A binder for this site must cover a helical surface where charged and greasy groups lie side by side. Lysines, arginines and glutamates surround exposed aromatic rings, so the problem is to bury the rings without stranding the charges. The target is Csm2, a CRISPR system Cms protein from Thermosyntropha, and the binder is a 71-residue minibinder with two helices joined by a loop. All structures and outcomes here come from a structural model, so they are plausible predictions that no experiment has checked.

Target sequence: MAQTAAKSQDLIERARSIVEDMKGNDGKLAITTSQIRKFLAGVNRLENKYRIFKNDYISQHGRKPDKLPAEMEQEIRFLEVKLIYQVGRENNNYKKEKLKQFYNHLAPDIKNIGNNPEKFEEFCRLMEAITAFHKYEGGGE

Starting binder: SSLEDMIEFLAEQLAEAMVMLIELVIDALNGSGIDEEEFIELFRILMDRIVYLIERIEEEREELEEEEEEQ

Folding the sequences together gives this model.
Amino acid sequence: MAQTAAKSQDLIERARSIVEDMKGNDGKLAITTSQIRKFLAGVNRLENKYRIFKNDYISQHGRKPDKLPAEMEQEIRFLEVKLIYQVGRENNNYKKEKLKQFYNHLAPDIKNIGNNPEKFEEFCRLMEAITAFHKYEGGGE
Amino acid sequence: SSLEDMIEFLAEQLAEAMVMLIELVIDALNGSGIDEEEFIELFRILMDRIVYLIERIEEEREELEEEEEEQ
């Protein structure tokens, strides 16, 4: 319905805005994929594990799961640590501030997932959009 | 089996946490500029995670051994 289409457009515009905030004064991305690789890899692993869990759950019960497994909830919470870890390892003050901004954009979403499958799916769609815009802007590596 | 899949998942997370800890220590030894307070906090967080994952893996392995003995 119209609500679903508007929600998808809001998510895309939010992803675009987050990537725009990654740009420096020269209009180029200050954050490369390699700087957030562990975080992105963690999101991808969780998305893959969720897909398998969801498909198996539907096969067994004929409906979507209403809760995430406890192990997944723990790993979702650890995604914040992966970002903080990368911030802590960054020596360049300018890049460090950009990484903090990226963390600040995502931390509320990560904290809000809990064990809710729909919120996790929304987060994954946001991350897919961010990755796409980042690659389009020449983030590379 | 689902127990074997869970053990593999936990082992992958453990391996990653160990690599992160090693990288953090190497950065500190190479004079990366990480301040002492940030290093201590991250080190503790990673160590707590490693201990947690080891305990979870041991729990799952014990259950797997029980399952295999029943067969």

Every mutation is in the binder. Each mutant is compared with the baseline, the best design so far, which is initially the starting binder.

The first mutant combines Ile34→Leu, in the loop resting on target Gly88, with Leu42→His, on the second helix against target Tyr85. Predicted affinity is much lower. The model finds no reliable placement for the binder, and the pair cannot tell us which mutation is responsible.

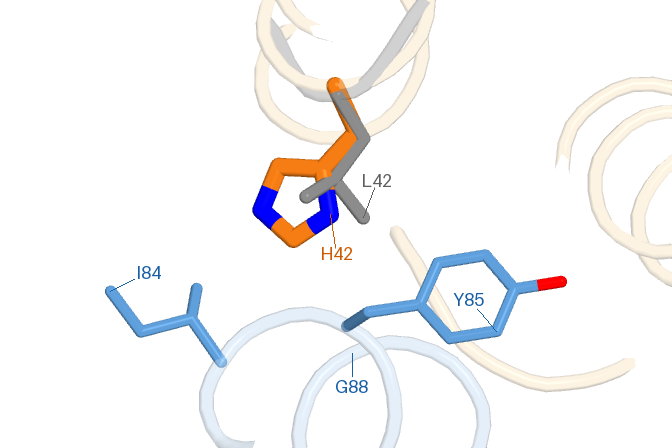
Leu42→His overlaid on the baseline pose near target Ile84, Tyr85 and Gly88, with the old side chain gray, the new one orange and target residues blue. Only one of the repeated predictions is pictured each time, with dashes for its possible hydrogen bonds; only those that persist from model to model count as bonds in the text.

Leu42→His next accompanies Gln13→Lys, which replaces a first-helix residue lying against target Glu75. This mutant is far inferior by the score. Again there is no dependable pose, and the shared histidine becomes a suspect.

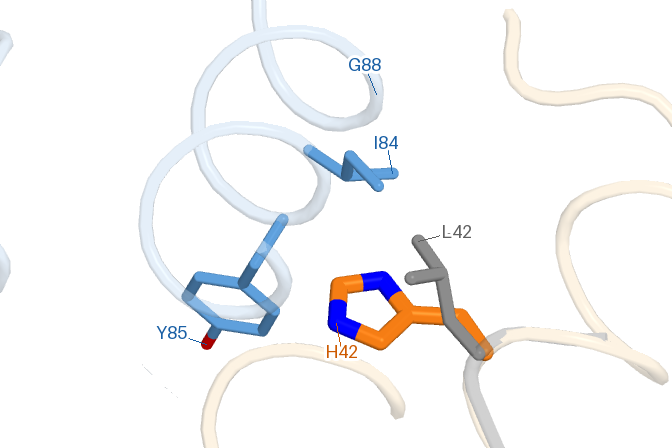
Leu42→His overlaid on the baseline pose beside target Ile84, Tyr85 and Gly88.

Phe9→Leu and Leu10→Tyr alter neighbours on the first helix. Phe9 nestles among target Leu46, Lys49 and Glu75, while Leu10 only grazes target Glu71. The modelled interaction gets weaker. Leu9 packs on target Glu71 instead, Tyr10 makes little contact, and binder Arg56 loses its salt bridge to that glutamate. Leucine may be too small to fill the ring's place.

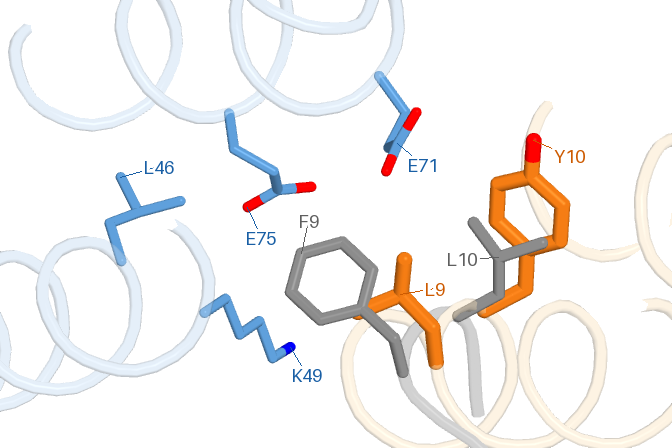
Phe9→Leu and Leu10→Tyr with target Leu46, Lys49, Glu71 and Glu75.

Val25→Ile changes a residue with no steady target contact, while Arg49→Gln replaces one that pairs with target Glu75 and lies on target Phe78. Together they are predicted to be strongly deleterious. With no trustworthy pose, there are no contacts to explain why.

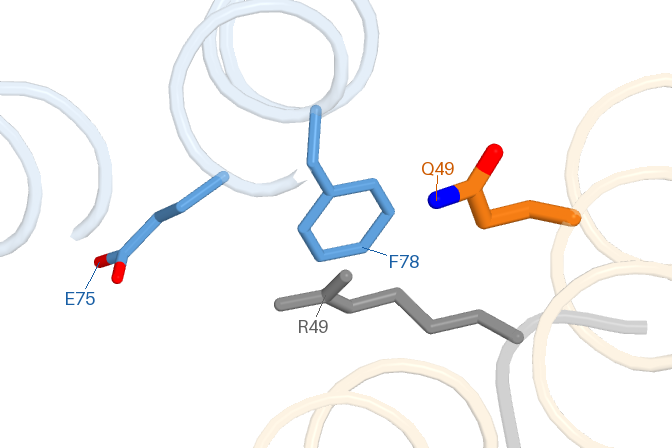
Arg49→Gln with target Glu75 and Phe78.

Arg49→Gln is then paired with Ile34→Met, at the loop's contact with target Gly88. Predicted affinity is lower. Gln49 stays on target Phe78 and hydrogen-bonds to target Gln74, and Met34 reaches target Arg89 as well as Gly88. The binder's salt bridges from positions 49 and 56 both disappear, which may outweigh these gains.

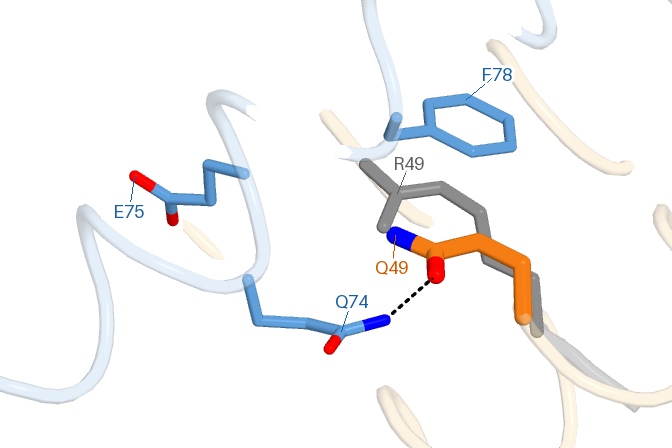
Arg49→Gln with target Gln74, Glu75 and Phe78.

Leu42→His now stands alone, replacing the leucine against target Tyr85. The modelled interaction gets much weaker. No convincing pose emerges, so this mutation could by itself account for the first two results. A polar imidazole probably suits this greasy spot poorly.

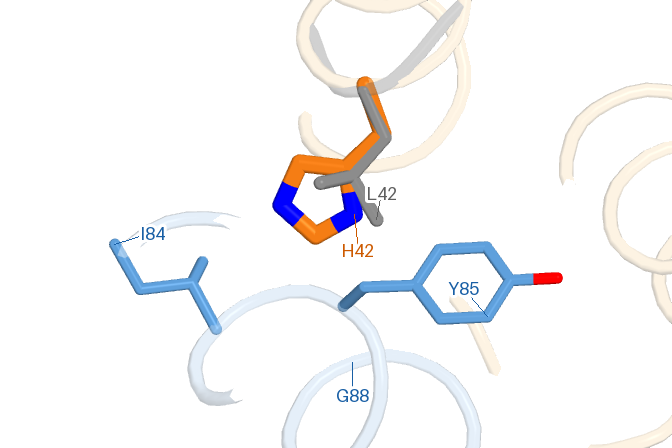
Leu42→His overlaid on the baseline pose, with target Ile84, Tyr85 and Gly88.

Ile40→Arg and Glu60→Arg change two second-helix residues, neither in steady contact with the target. The mutant is superior by the score and becomes the baseline. Arg40 remains uninvolved, but Arg60 forms a salt bridge with target Glu71. Binder Arg56 also packs on that glutamate, Met6 on target Lys49, and Tyr52 on target Gln74. Swapping an acid for a base near a target acid is the likely explanation, although neither mutation is tested alone.

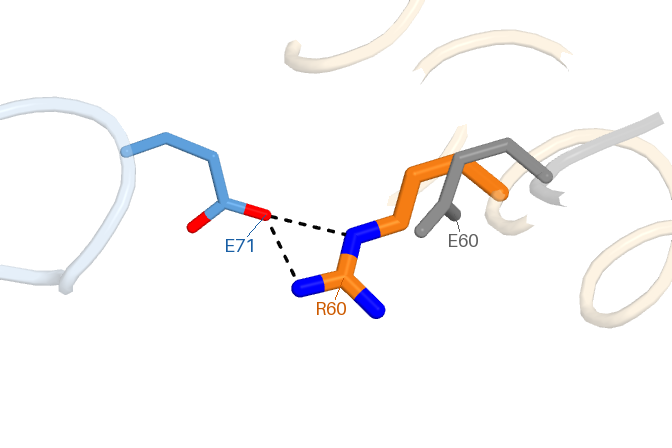
Glu60→Arg with target Glu71.

Glu16→Leu replaces an acid that bridges target Arg45 and Lys82, and Tyr52→Phe removes the hydroxyl from the ring on target Gln74. Predicted affinity is far lower. Phe52 keeps its contact, but Leu16 only brushes target Lys82, and binder Met20 leaves target Lys38. Depriving two positive charges of their partner is probably a large part of the cost.

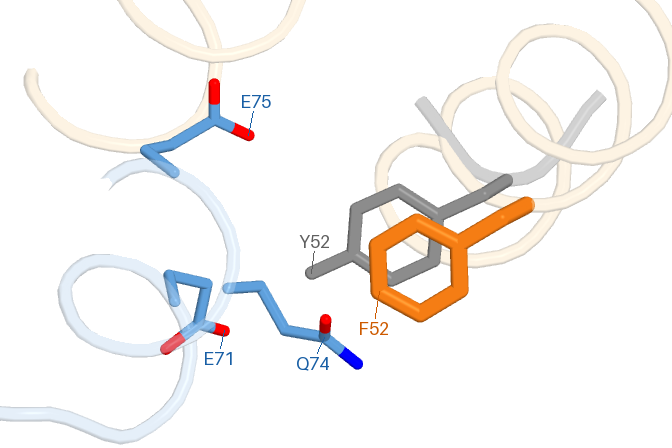
Tyr52→Phe with target Glu71, Gln74 and Glu75.

In the next mutant, Met6→Trp enlarges a residue on target Lys49 and Glu71, and Glu16→Tyr replaces the acid between target Arg45 and Lys82. The combination is predicted to be deleterious. Tyr16 finds no steady partner, whereas Trp6 adds a contact with target Met72 and binder Glu12 picks up target Arg45. Those additions may partly offset the lost salt bridges.

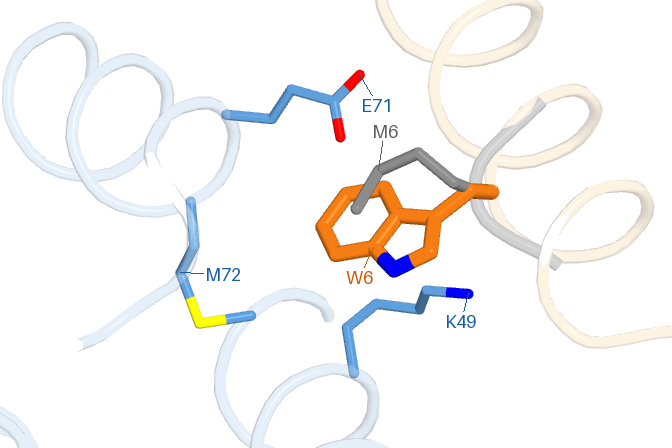
Met6→Trp with target Lys49, Glu71 and Met72.

What does Tyr52→Phe do by itself, at the contact with target Gln74? The modelled interaction gets weaker. The ring still packs there, and the contacts do not explain the loss. The hydroxyl may simply suit these polar surroundings.

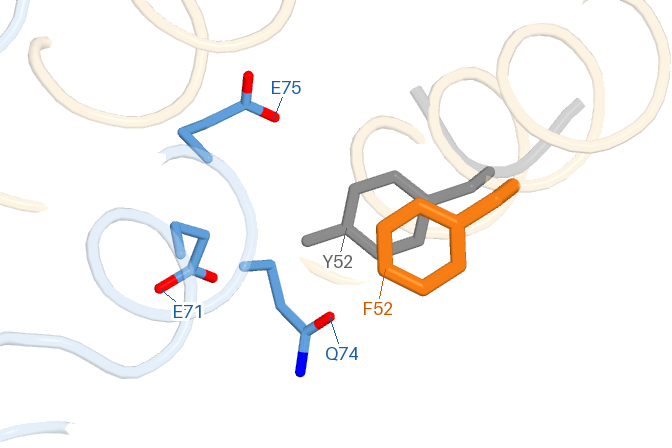
Tyr52→Phe beside target Glu71, Gln74 and Glu75.

Arg49→Gln returns alone, replacing the arginine that pairs with target Glu75 and covers target Phe78. It is predicted to be beneficial and is carried forward. Gln49 keeps the ring contact and hydrogen-bonds to both target Gln74 and Glu75, while binder Met6 gains target Pro69. An amide can both donate and accept hydrogen bonds, which may suit this spot. Its earlier appearances involved partner mutations and a baseline without Arg60, so either difference could explain the reversal.

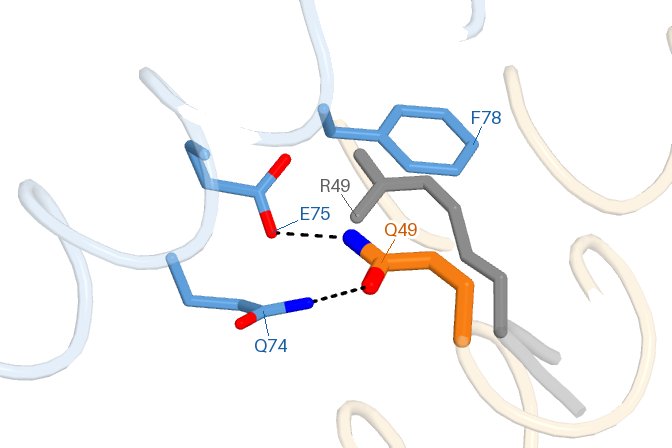
Arg49→Gln beside target Gln74, Glu75 and Phe78.

Phe9→Tyr adds a hydroxyl to the ring among target Leu46, Lys49 and Glu75, and Tyr52→Leu removes the ring on target Gln74. By the score, the result is greatly inferior. Leu52 holds its contact, but Tyr9 leaves target Leu46 and hydrogen-bonds to target Glu75, while binder Gln13 loses its own bond to that acid. The hydroxyl may displace a useful partner, though the leucine could share the blame.

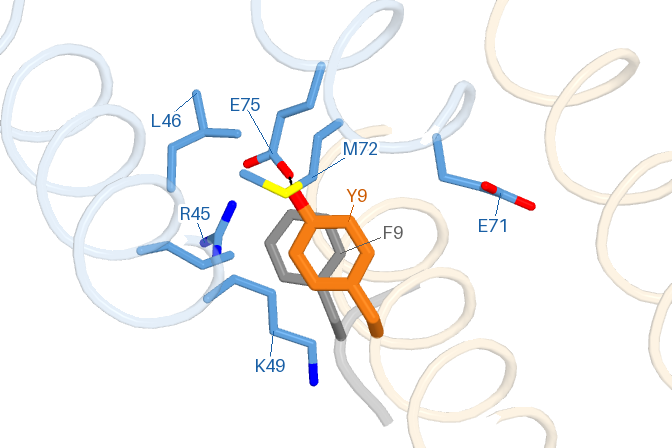
Phe9→Tyr with target Arg45, Leu46, Lys49, Glu71, Met72 and Glu75.

Gln13→Lys alone replaces an amide that now hydrogen-bonds to both target Arg45 and Glu75. Predicted affinity is much lower. The model cannot settle on a pose. Glutamine can serve both charges, whereas lysine would attract the acid but repel the arginine.

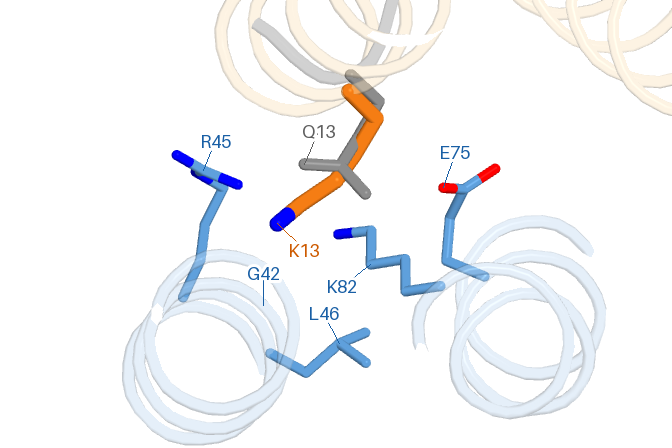
Gln13→Lys overlaid on the baseline pose, with target Gly42, Arg45, Leu46, Glu75 and Lys82.

Leu29→Glu changes a residue with no steady target contact, and Leu46→Phe enlarges one resting on target Phe78 and Tyr85. The modelled interaction gets stronger, and both mutations enter the baseline. Glu29 stays out of contact, while Phe46 touches both rings and also target Val81. Hydrogen bonds to target Tyr85 rearrange, now involving binder Asp27 and the backbone at Glu23 and Leu24, and binder Met20 leaves that ring. Fuller coverage of the hydrophobic patch is the likely gain, though Glu29 may contribute.

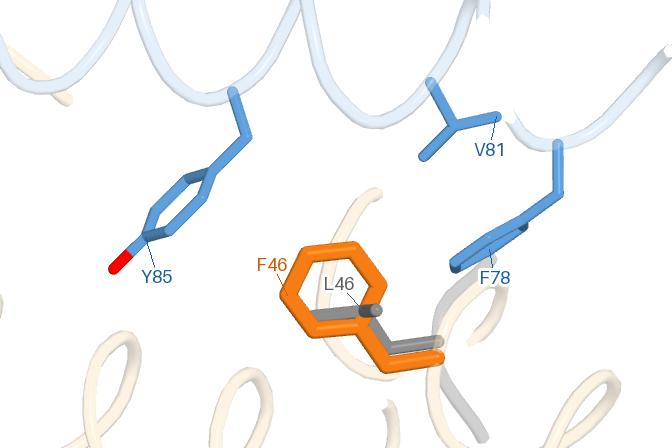
Leu46→Phe with target Phe78, Val81 and Tyr85.

Ser2→Pro and Glu63→Gln lie near the binder's ends, where Ser2 skims target Lys49 and Glu63 has no steady partner. The pair is predicted to be neutral and is not kept. Pro2 lightly touches target Lys49, Asp56 and Gln60, and Gln63 remains free, so both are probably too peripheral to matter much.

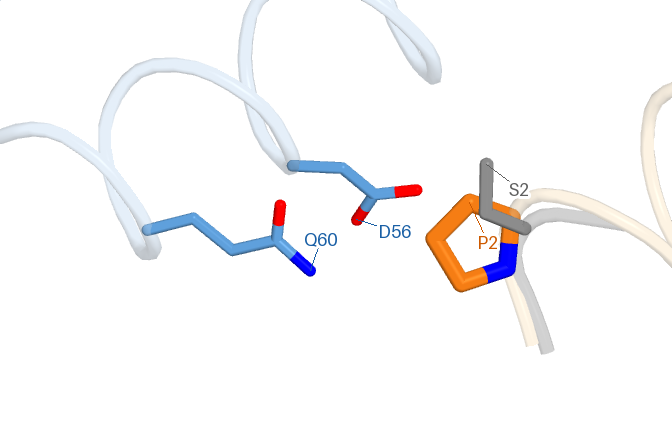
Ser2→Pro with target Asp56 and Gln60.

Leu42→His is tried on this baseline, where the leucine only grazes target Tyr85. The mutant is far inferior by the score. His42 packs on target Ile84 and hydrogen-bonds to its backbone, but the binder shifts and its Met6 loses target Lys49 and Pro69. Satisfying the histidine may come at the expense of the wider fit.

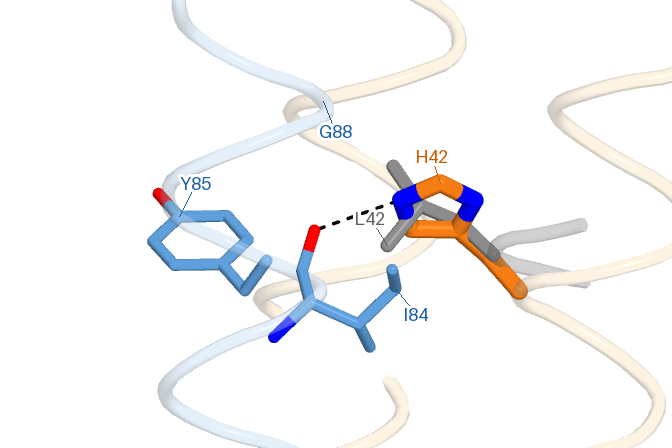
Leu42→His with the baseline binder overlaid on the new pose, near target Ile84, Tyr85 and Gly88.

Ser2→Pro, at the light contact with target Lys49, is combined with Gln13→Lys, at the link between target Arg45 and Glu75. The modelled interaction gets far weaker. Pro2 only brushes target Gln60. Lys13 still lies on target Glu75 but sits close to the positive target Arg45 and Lys82, and binder Glu23 loses its salt bridge to target Lys38. This supports repulsion as the reason lysine fares badly here.

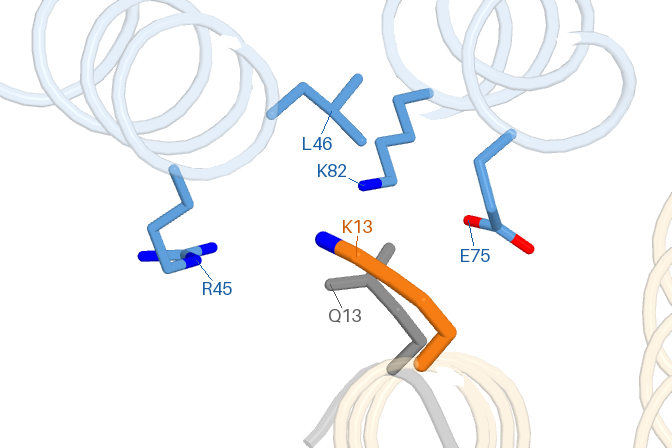
Gln13→Lys with target Arg45, Leu46, Glu75 and Lys82.

Ser32→Tyr puts a ring in the loop, where serine lightly touches target Arg89 and Asn91. Predicted affinity is lower. Tyr32 makes no firmer contact, and binder Glu23 loses its salt bridge to target Arg89. The added bulk may disturb that arginine.

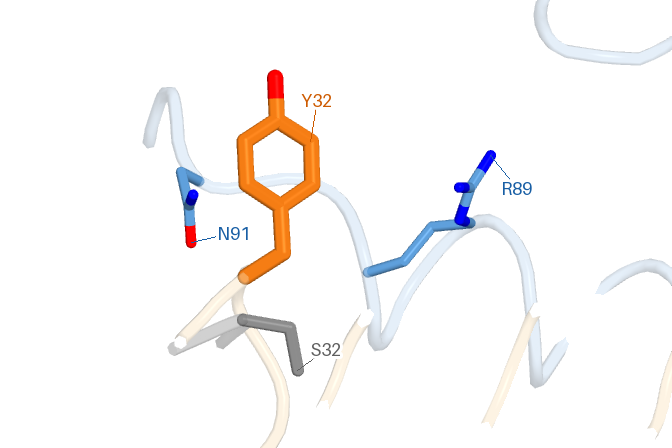
Ser32→Tyr with target Arg89 and Asn91.

Glu16→Lys reverses the charge of the residue bridging target Arg45 and Lys82. It is predicted to be severely deleterious. The binder adopts a different pose, with Lys16 just reaching target Glu128. Repulsion from the two former partners probably drives the move.

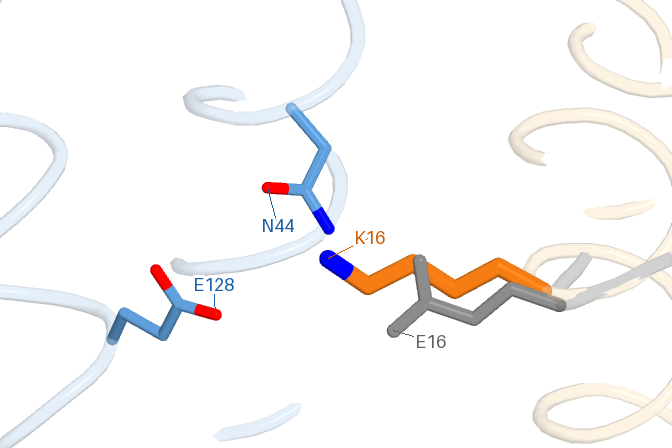
Glu16→Lys with the baseline binder overlaid on the new pose, near target Asn44 and Glu128.

The best design overall carries Leu29→Glu, Ile40→Arg, Leu46→Phe, Arg49→Gln and Glu60→Arg. It is far superior to the start by the score, and the model is confident of its interface.

Final binder: SSLEDMIEFLAEQLAEAMVMLIELVIDAENGSGIDEEEFRELFRIFMDQIVYLIERIEERREELEEEEEEQ

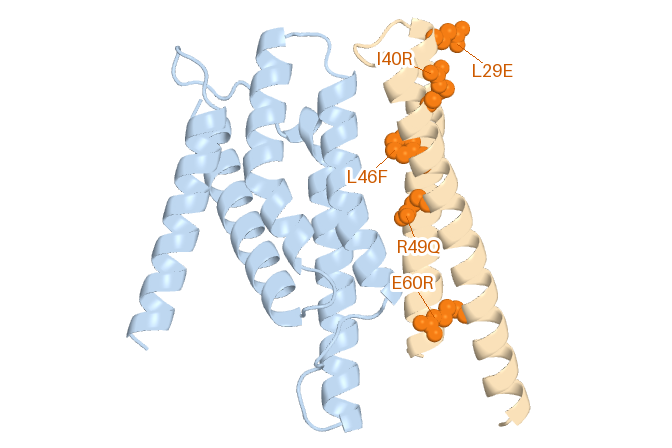
The whole final complex, with the target pale blue, the binder pale orange and side chains that differ from the start as orange spheres.

The predictions favor a hydrophobic centre with carefully matched polar groups around it. Binder Met20, Leu24, Ile45 and Phe46 cover target Phe78, Val81 and Tyr85, with Leu42 alongside and Ile34 on target Gly88. Binder Phe9 fills the space by target Leu46 and Lys49. The target's bases call for acids, with binder Glu16 facing Arg45 and Lys82, Glu23 facing Lys38 and Arg89, and Asp27 also facing Arg89. Target Glu71 suits arginines at binder positions 56 and 60. Around target Gln74 and Glu75, the model prefers neutral polar side chains, namely binder Gln13, Gln49 and Tyr52.

In the binder, the predictions argue against lysine at 13 or 16, histidine at 42, phenylalanine at 52 and tyrosine at 32. Less certainly, because those mutations come in pairs, they also discourage replacing Phe9 or trading Glu16 for an uncharged side chain.